# Reading the interface between a nanobody and a bacterial HIT-like protein

The target, a bacterial HIT-like protein: MKDCLFCKIVEGSIPADVVAETERVLAFDDINPVAPTHVLIIPKEHVADSVAEITSAEGGLLVEIFGAAAAIARDRGLDRGWRVVTNVGPAAGQTIFHLHFHLMGGWAEPQP

The starting binder, a nanobody: EVQLVESGGGLVQAGGSLRLSCVASGIEFGSYSQAWYRQPPGNERDWVATIARSLPFEADSVKGRFTVSRDNAKNTLYLQMNSLEPEDTATYYCWDRKNKIWGQGTLVTVSS

The two are predicted to dock like this:
């Protein structure tokens, strides 16, 4: 087991506000949101540190991740728009090296 | 003491329906996720459905036929199983993520 914050959240040793769960995916509210909806969507397994490491082997997992994002967006009423962001490297703001995606939406005004 | 007790299993003909229940004691179902898994004879335990908050997900093999739901006032997780097929024959288990506990299981047998 890696010494990884997100792995600990999946195990339940660190609590999180879980909002969705599928076979291989866990989603929970970001503790420091930057949008009215800000959900982190992660694979339960630590398959990669970022999308830079993805191969065709993760194709099914990625479909499951984006499927979860779409379902959460519908449930949250984000019909005016939402985005999915994944950061690669510290210069892009990556601080947790467990593959994860930020689902964000719910702004009153269009975002750049 | 914390327990999950499944019920509602039995023998049913193909095309029939069953409703499984899982009643929790010693804990309250809440905003955390609960799930149904099943173990076909001679096989590993497979994920069937999960509900977190109000957002359900069902495995592709049962999507459209099975529906997971939860009644927090009754502290009960449900699995509505329609259009049952012989391949659905398994022991069905309730799982609670927060407390990491399994129920004892309820057997579903689907005959042709």
């Amino acid at each position: 087991m890696k010494d990884c914050l997100f792995c600990k959240i999946v195990e339940g040793s660190i609590p999180a506000d879980v909002v969705a769960e599928t076979e291989r995916v866990l989603a929970f509210d970001d503790i420091n949101p930057v949008a009215p909806t800000h959900v982190l969507i992660i694979p339960k397994e630590h398959v990669a540190d970022s999308v830079a490491e993805i191969t065709s082997a993760e194709g099914g997992l990625l479909v499951e991740i984006f499927g979860a994002a779409a379902a959460i967006a519908r449930d949250r009423g984000l019909d005016r728009g939402w985005r999915v962001v994944t950061n690669v490297g510290p210069a892009a703001g990556q601080t947790i090296f467990h593959l994860h995606f930020h689902l964000m939406g719910g702004w009153a005004e269009p975002q750049p | 003491e914390v327990q999950l007790v499944e019920s509602g299993g039995g023998l049913v003909q193909a095309g029939g329906s069953l409703r499984l229940s899982c009643v929790a004691s010693g804990i309250e179902f809440g905003s955390y996720s609960q799930a149904w898994y099943r173990q076909p004879p001679g096989n590993e335990r497979d994920w069937v459905a999960t509900i977190a908050r109000s957002l359900p997900f069902e495995a592709d093999s049962v999507k459209g036929r099975f529906t997971v739901s939860r009644d927090n006032a009754k502290n009960t997780l449900y699995l509505q199983m329609n259009s049952l097929e012989p391949e659905d024959t398994a022991t069905y288990y309730c799982w609670d993520r927060k407390n990491k506990i399994w129920g004892q299981g309820t057997l579903v047998t689907v005959s042709s």

The site centers on the target's strand residues V19, A20 and E21 and the loops beside them. Helices contribute I9 to E11, along with A71, I72, D75 and R76. Residues are numbered sequentially along each chain, not by an antibody scheme.

Every structure and binding effect here is a computed prediction, and none is an experimental finding. Each candidate is made from the running best and compared with it.

## CDR2 and CDR3 along the target's strand

Does F57→L in CDR2 disrupt the binder's association with the target?

Result: No, association is predicted to improve. The phenylalanine lies against target A20, T22, A68 and A71. Leucine keeps only T22, while binder A52 picks up target V18. Fewer contacts at this position hardly explain a gain, though a smaller hydrophobic group may let the loop settle more comfortably. This candidate becomes the running best.

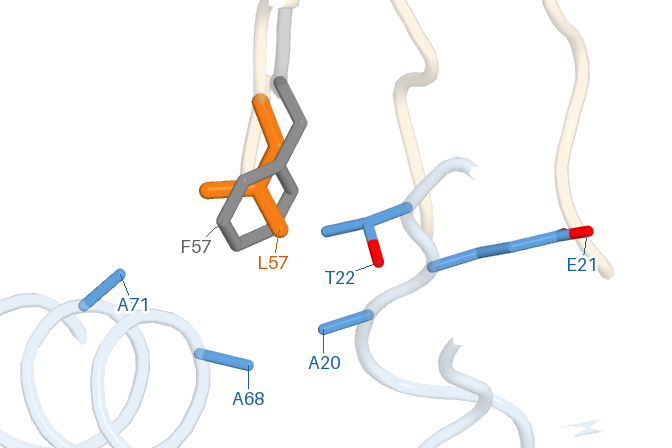
F57→L near target A20, T22, A68 and A71, with the old side chain gray, the new one orange and target residues blue. Each close-up shows one of several predicted models, with close polar atoms joined by dashes; some don't hold up in repeat predictions, and the text doesn't count them.

Suppose someone swapped in R53→K, also in CDR2. Would that be an upgrade for binding?

Result: No, the prediction is more of a wash. Both side chains rest on target V19 and form a salt bridge with target D29, despite the nearby positive charge of target R76. Lysine also pairs with target D17, to no evident benefit. Either long, positive side chain seems to serve, and arginine stays.

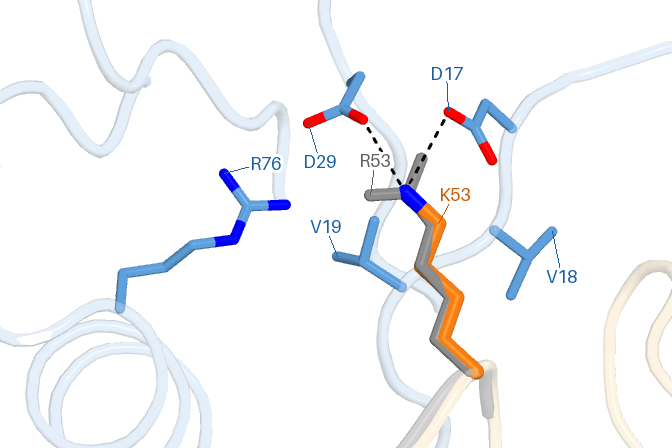
R53→K beside target D17, V19, D29 and R76.

Predict the consequence of R97→Y in CDR3 for target engagement.

Result: Probably much weaker engagement. The arginine forms a salt bridge with target E21, lies against E21 and L26, and hydrogen-bonds to the target's V10 backbone, all close to the like charge of target K44. With tyrosine, no reliable bound arrangement emerges. A neutral ring presumably cannot replace that combination of reach and charge.

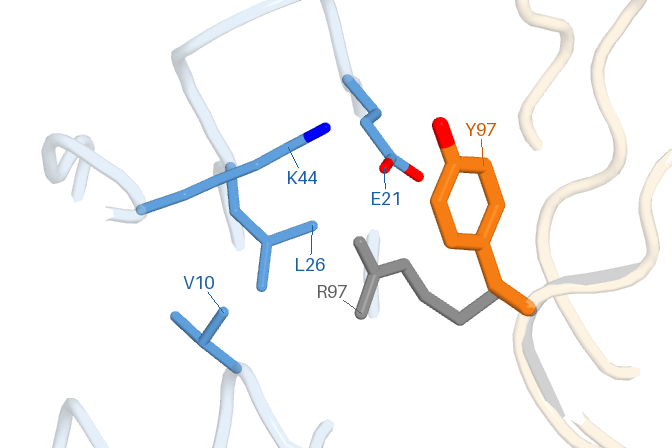
R97→Y overlaid on the earlier design's pose, with target V10, E21, L26 and K44.

Say whether T50→Y in CDR2 raises binding.

Result: It doesn't; it lowers predicted binding. Threonine sits against target E21. Tyrosine keeps that contact, adds target T22 and hydrogen-bonds to target K44, but binder D46 now lies near target E23, pairing two negative charges. The ring may shift the binder enough to cost more than its new contacts return.

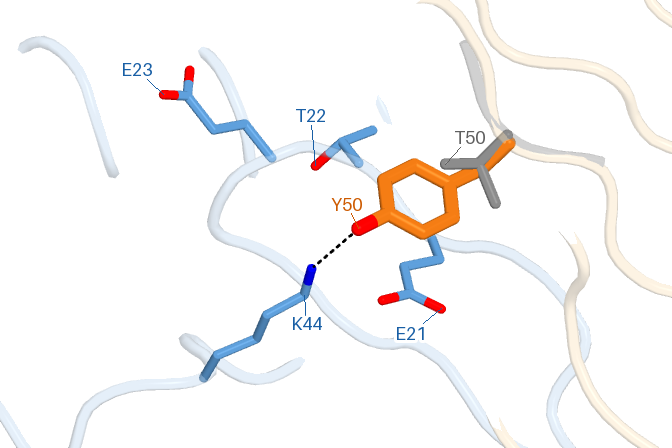
T50→Y among target E21, T22, E23 and K44.

Does R53→N disrupt association?

Result: Yes, the modelled association is badly disrupted. Asparagine only grazes target V18 and V19. The salt bridge to target D29 disappears, and binder A52 loses target V18. Since lysine is tolerated, the likely problem is that asparagine is too short and carries no charge.

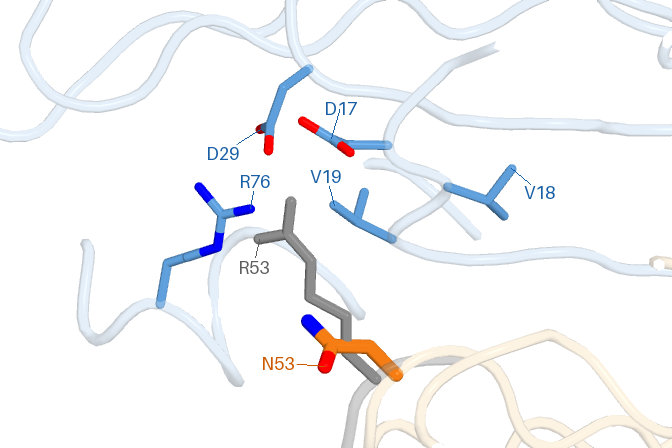
R53→N with target D17, V18, V19 and D29.

Suppose we try T50→I. Would that be an upgrade?

Result: No, a large predicted downgrade. Isoleucine touches target T22 as well as E21, but binder A52 loses target V18 and V19, and binder R97 loses target L26. Size alone is not the explanation, because the larger tyrosine does less harm. A branched group with no hydroxyl may be especially awkward beside the charged E21.

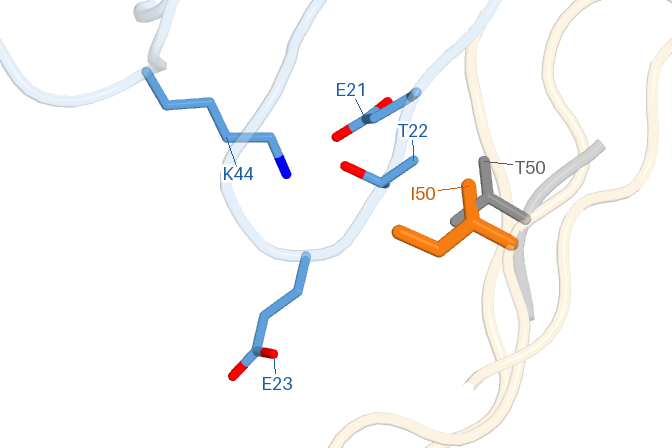
T50→I next to target E21, T22, E23 and K44.

What does R97→E do to target engagement?

Result: It probably weakens engagement greatly, and the complex can no longer be modelled with confidence. Glutamate might seem a partner for target K44, but it also puts a negative charge where arginine paired with target E21, and it cannot donate a hydrogen bond to the target's V10 backbone. Alongside the tyrosine result, this suggests that arginine's bonds outweigh any repulsion from K44.

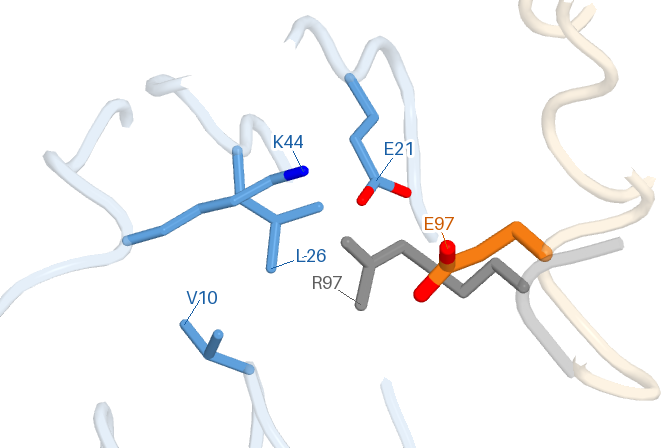
R97→E with target V10, E21, L26 and K44.

Say whether L57→S raises binding.

Result: It doesn't; predicted binding falls sharply. Serine trades leucine's contact with target T22 for a hydrogen bond to the target's E21 backbone. Binder S33 gains target V18 but loses its hydrogen bond to E21, binder R97 no longer lies against E21, and binder K100 loses its bond to the target's E11 backbone. Phenylalanine and leucine both do better, so some hydrophobic bulk here probably keeps the whole interface aligned.

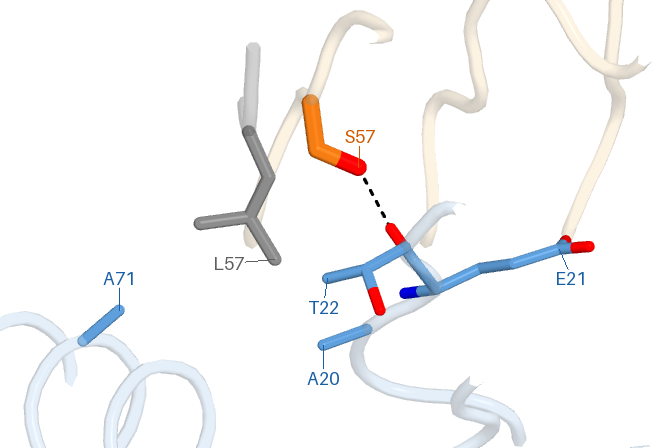
L57→S near target A20, E21, T22 and A71.

## CDR3 and CDR1 beside the contact surface

Does W95→V in CDR3 disrupt association?

Result: Yes, severe disruption is predicted. Neither side chain has a lasting contact with the target, and the only loss is binder A52's touch on target V18. The contacts do not explain so large an effect. The tryptophan may support the binder's own loops, in which case a small valine would leave a gap.

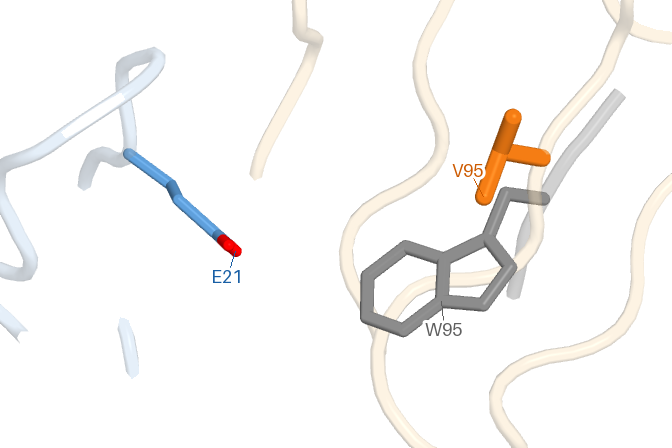
W95→V shown with target E21.

Suppose someone introduced S31→N in CDR1. Would that be an upgrade?

Result: Yes, a predicted upgrade. Neither serine nor asparagine holds a contact with the target, and binder A52 again loses target V18, which makes that contact a poor guide to outcomes. The gain has no visible cause at the interface, though an effect on loop shape is possible. The running best now carries F57→L + S31→N.

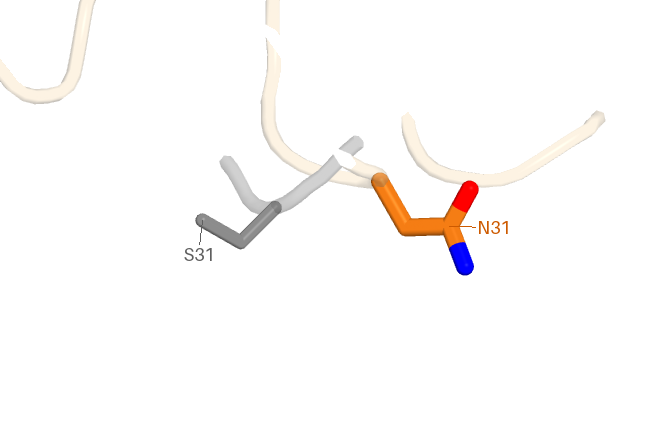
S31→N, with no target residue close enough to be drawn.

## The charged contacts of CDR3 and CDR2

Predict the consequence of R97→Y now that binder N31 is in place.

Result: Probably far weaker engagement, as before. The arginine still pairs with target E21, touches target L26 and bonds to the target's V10 backbone, while the tyrosine candidate again has no dependable placement. The CDR1 mutation apparently does not ease the reliance on these contacts.

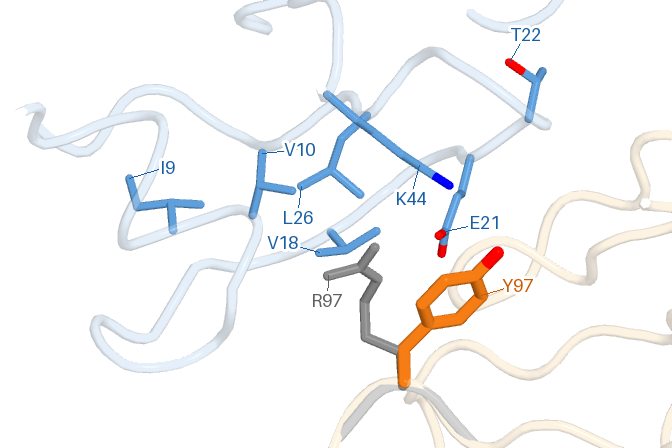
R97→Y in the N31 background, overlaid on the earlier pose with target V10, E21, L26 and K44.

Say whether R53→K raises binding in this background.

Result: It doesn't; computed binding is about flat. Lysine again keeps target V19 and D29 and adds a salt bridge to target D17. An extra ion pair need not help, perhaps because charged groups must shed water to form it. Arginine is retained.

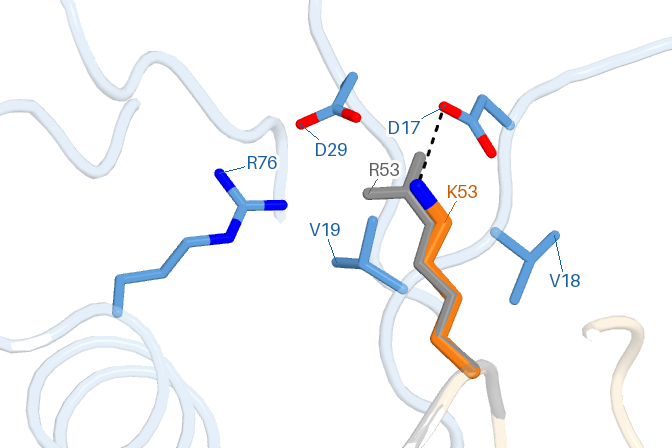
R53→K in the N31 background, beside target D17, V19, D29 and R76.

Does R53→F disrupt association?

Result: Yes, the predicted disruption is large, and no trustworthy docking is found. Phenylalanine could in principle cover target V19 and avoid repelling target R76, but it offers nothing to target D29. A large neutral side chain now fares badly, as a small one did, which points to positive charge as the feature that matters.

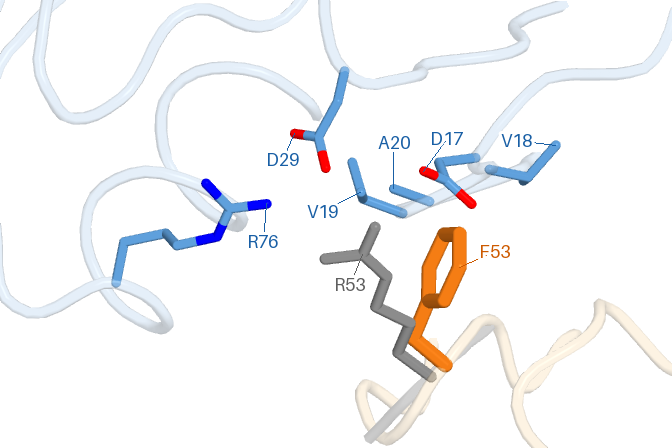
R53→F overlaid on the earlier design's pose, with target D17, V19, D29 and R76.

## Neutral side chains in CDR1 and CDR2

Suppose we make Y32→N in CDR1. Is that an upgrade?

Result: No, it is expected to be a wash. Neither residue makes steady contact with the target, although binder A52 regains target V18. Unlike binder W95, this aromatic side chain appears dispensable. The running best keeps its tyrosine.

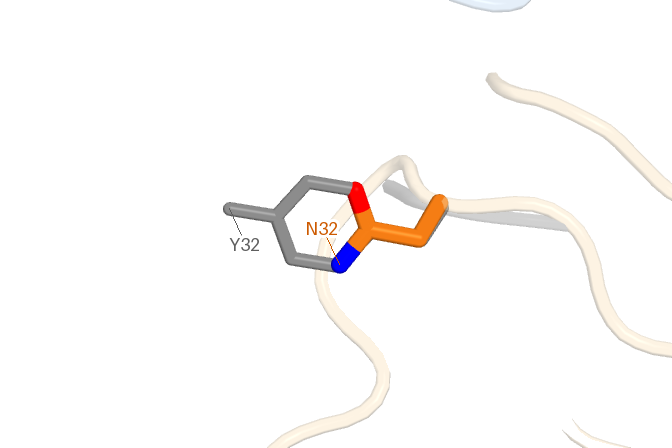
Y32→N, with no target residue near enough to be shown.

Predict the consequence of T50→S for target engagement.

Result: Probably little or no change. Serine lies against target E21 just as threonine does, and binder A52 regains target V18. Set beside tyrosine and isoleucine, this suggests that the position suits a small side chain with a hydroxyl, and that threonine's methyl group adds little. Threonine stays.

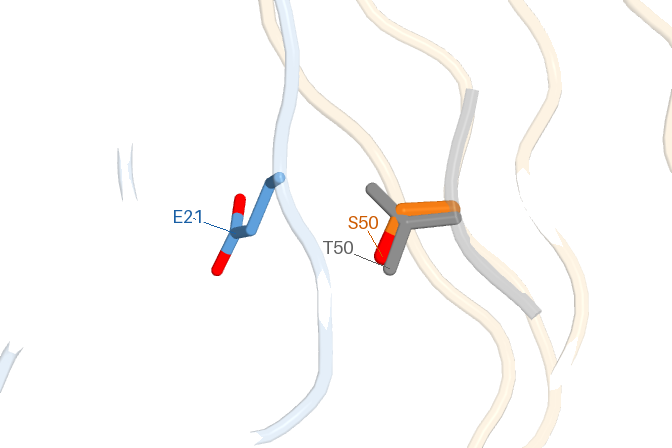
T50→S against target E21.

Say whether L55→Y in CDR2 raises binding.

Result: It doesn't; predicted binding drops steeply. Leucine rests on I72 and D75 of the target's helix, whereas the tyrosine candidate cannot be confidently positioned on the target. The longer, rigid ring may not fit against that helix, although one substitution cannot separate size from polarity.

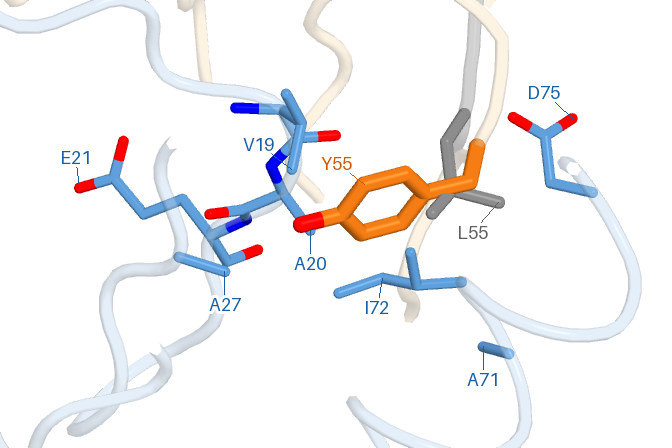
L55→Y overlaid on the earlier design's pose, near target V19, A71, I72 and D75.

## What the target asks of a binder

The best design overall carries F57→L + S31→N. It is predicted to bind better than the starting nanobody, and its interface is modelled with confidence.

Its sequence: EVQLVESGGGLVQAGGSLRLSCVASGIEFGNYSQAWYRQPPGNERDWVATIARSLPLEADSVKGRFTVSRDNAKNTLYLQMNSLEPEDTATYYCWDRKNKIWGQGTLVTVSS

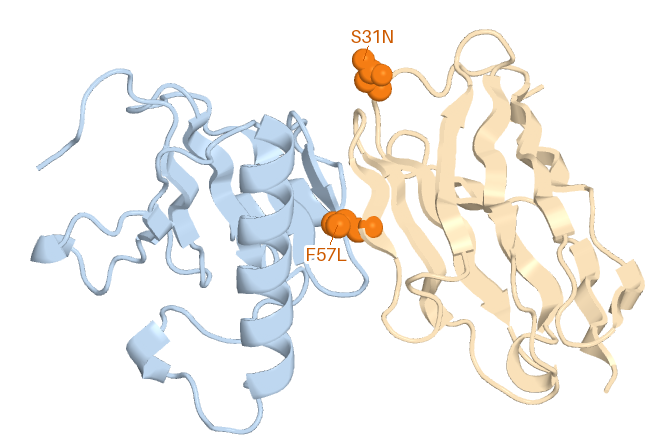
The whole final complex, with the target pale blue, the binder pale orange and the side chains that differ from the start as orange spheres.

The predictions favor two positive anchors on the binder. One is arginine at 97, reaching target E21 and the V10 backbone. The other is arginine or lysine at 53, lying across target V19 to pair with D29. Each is preferred to the alternatives tried, despite a positive target residue nearby.

Around these anchors, the predictions favor modest side chains: threonine or serine at binder 50 against target E21, leucine at 55 against target I72 and D75, and leucine at 57 against target T22. Binder S33, W47, A52 and K100 complete the modelled interface but remain untested. Away from direct contact, tryptophan at binder 95 and asparagine at 31 are preferred, while 32 accepts tyrosine or asparagine.

The changes to avoid, on this computed evidence, are removing or reversing either anchor's charge, enlarging binder position 50, putting tyrosine at 55, shrinking 57 to serine and shrinking 95 to valine. Added contacts alone are no reason to expect a better binder here.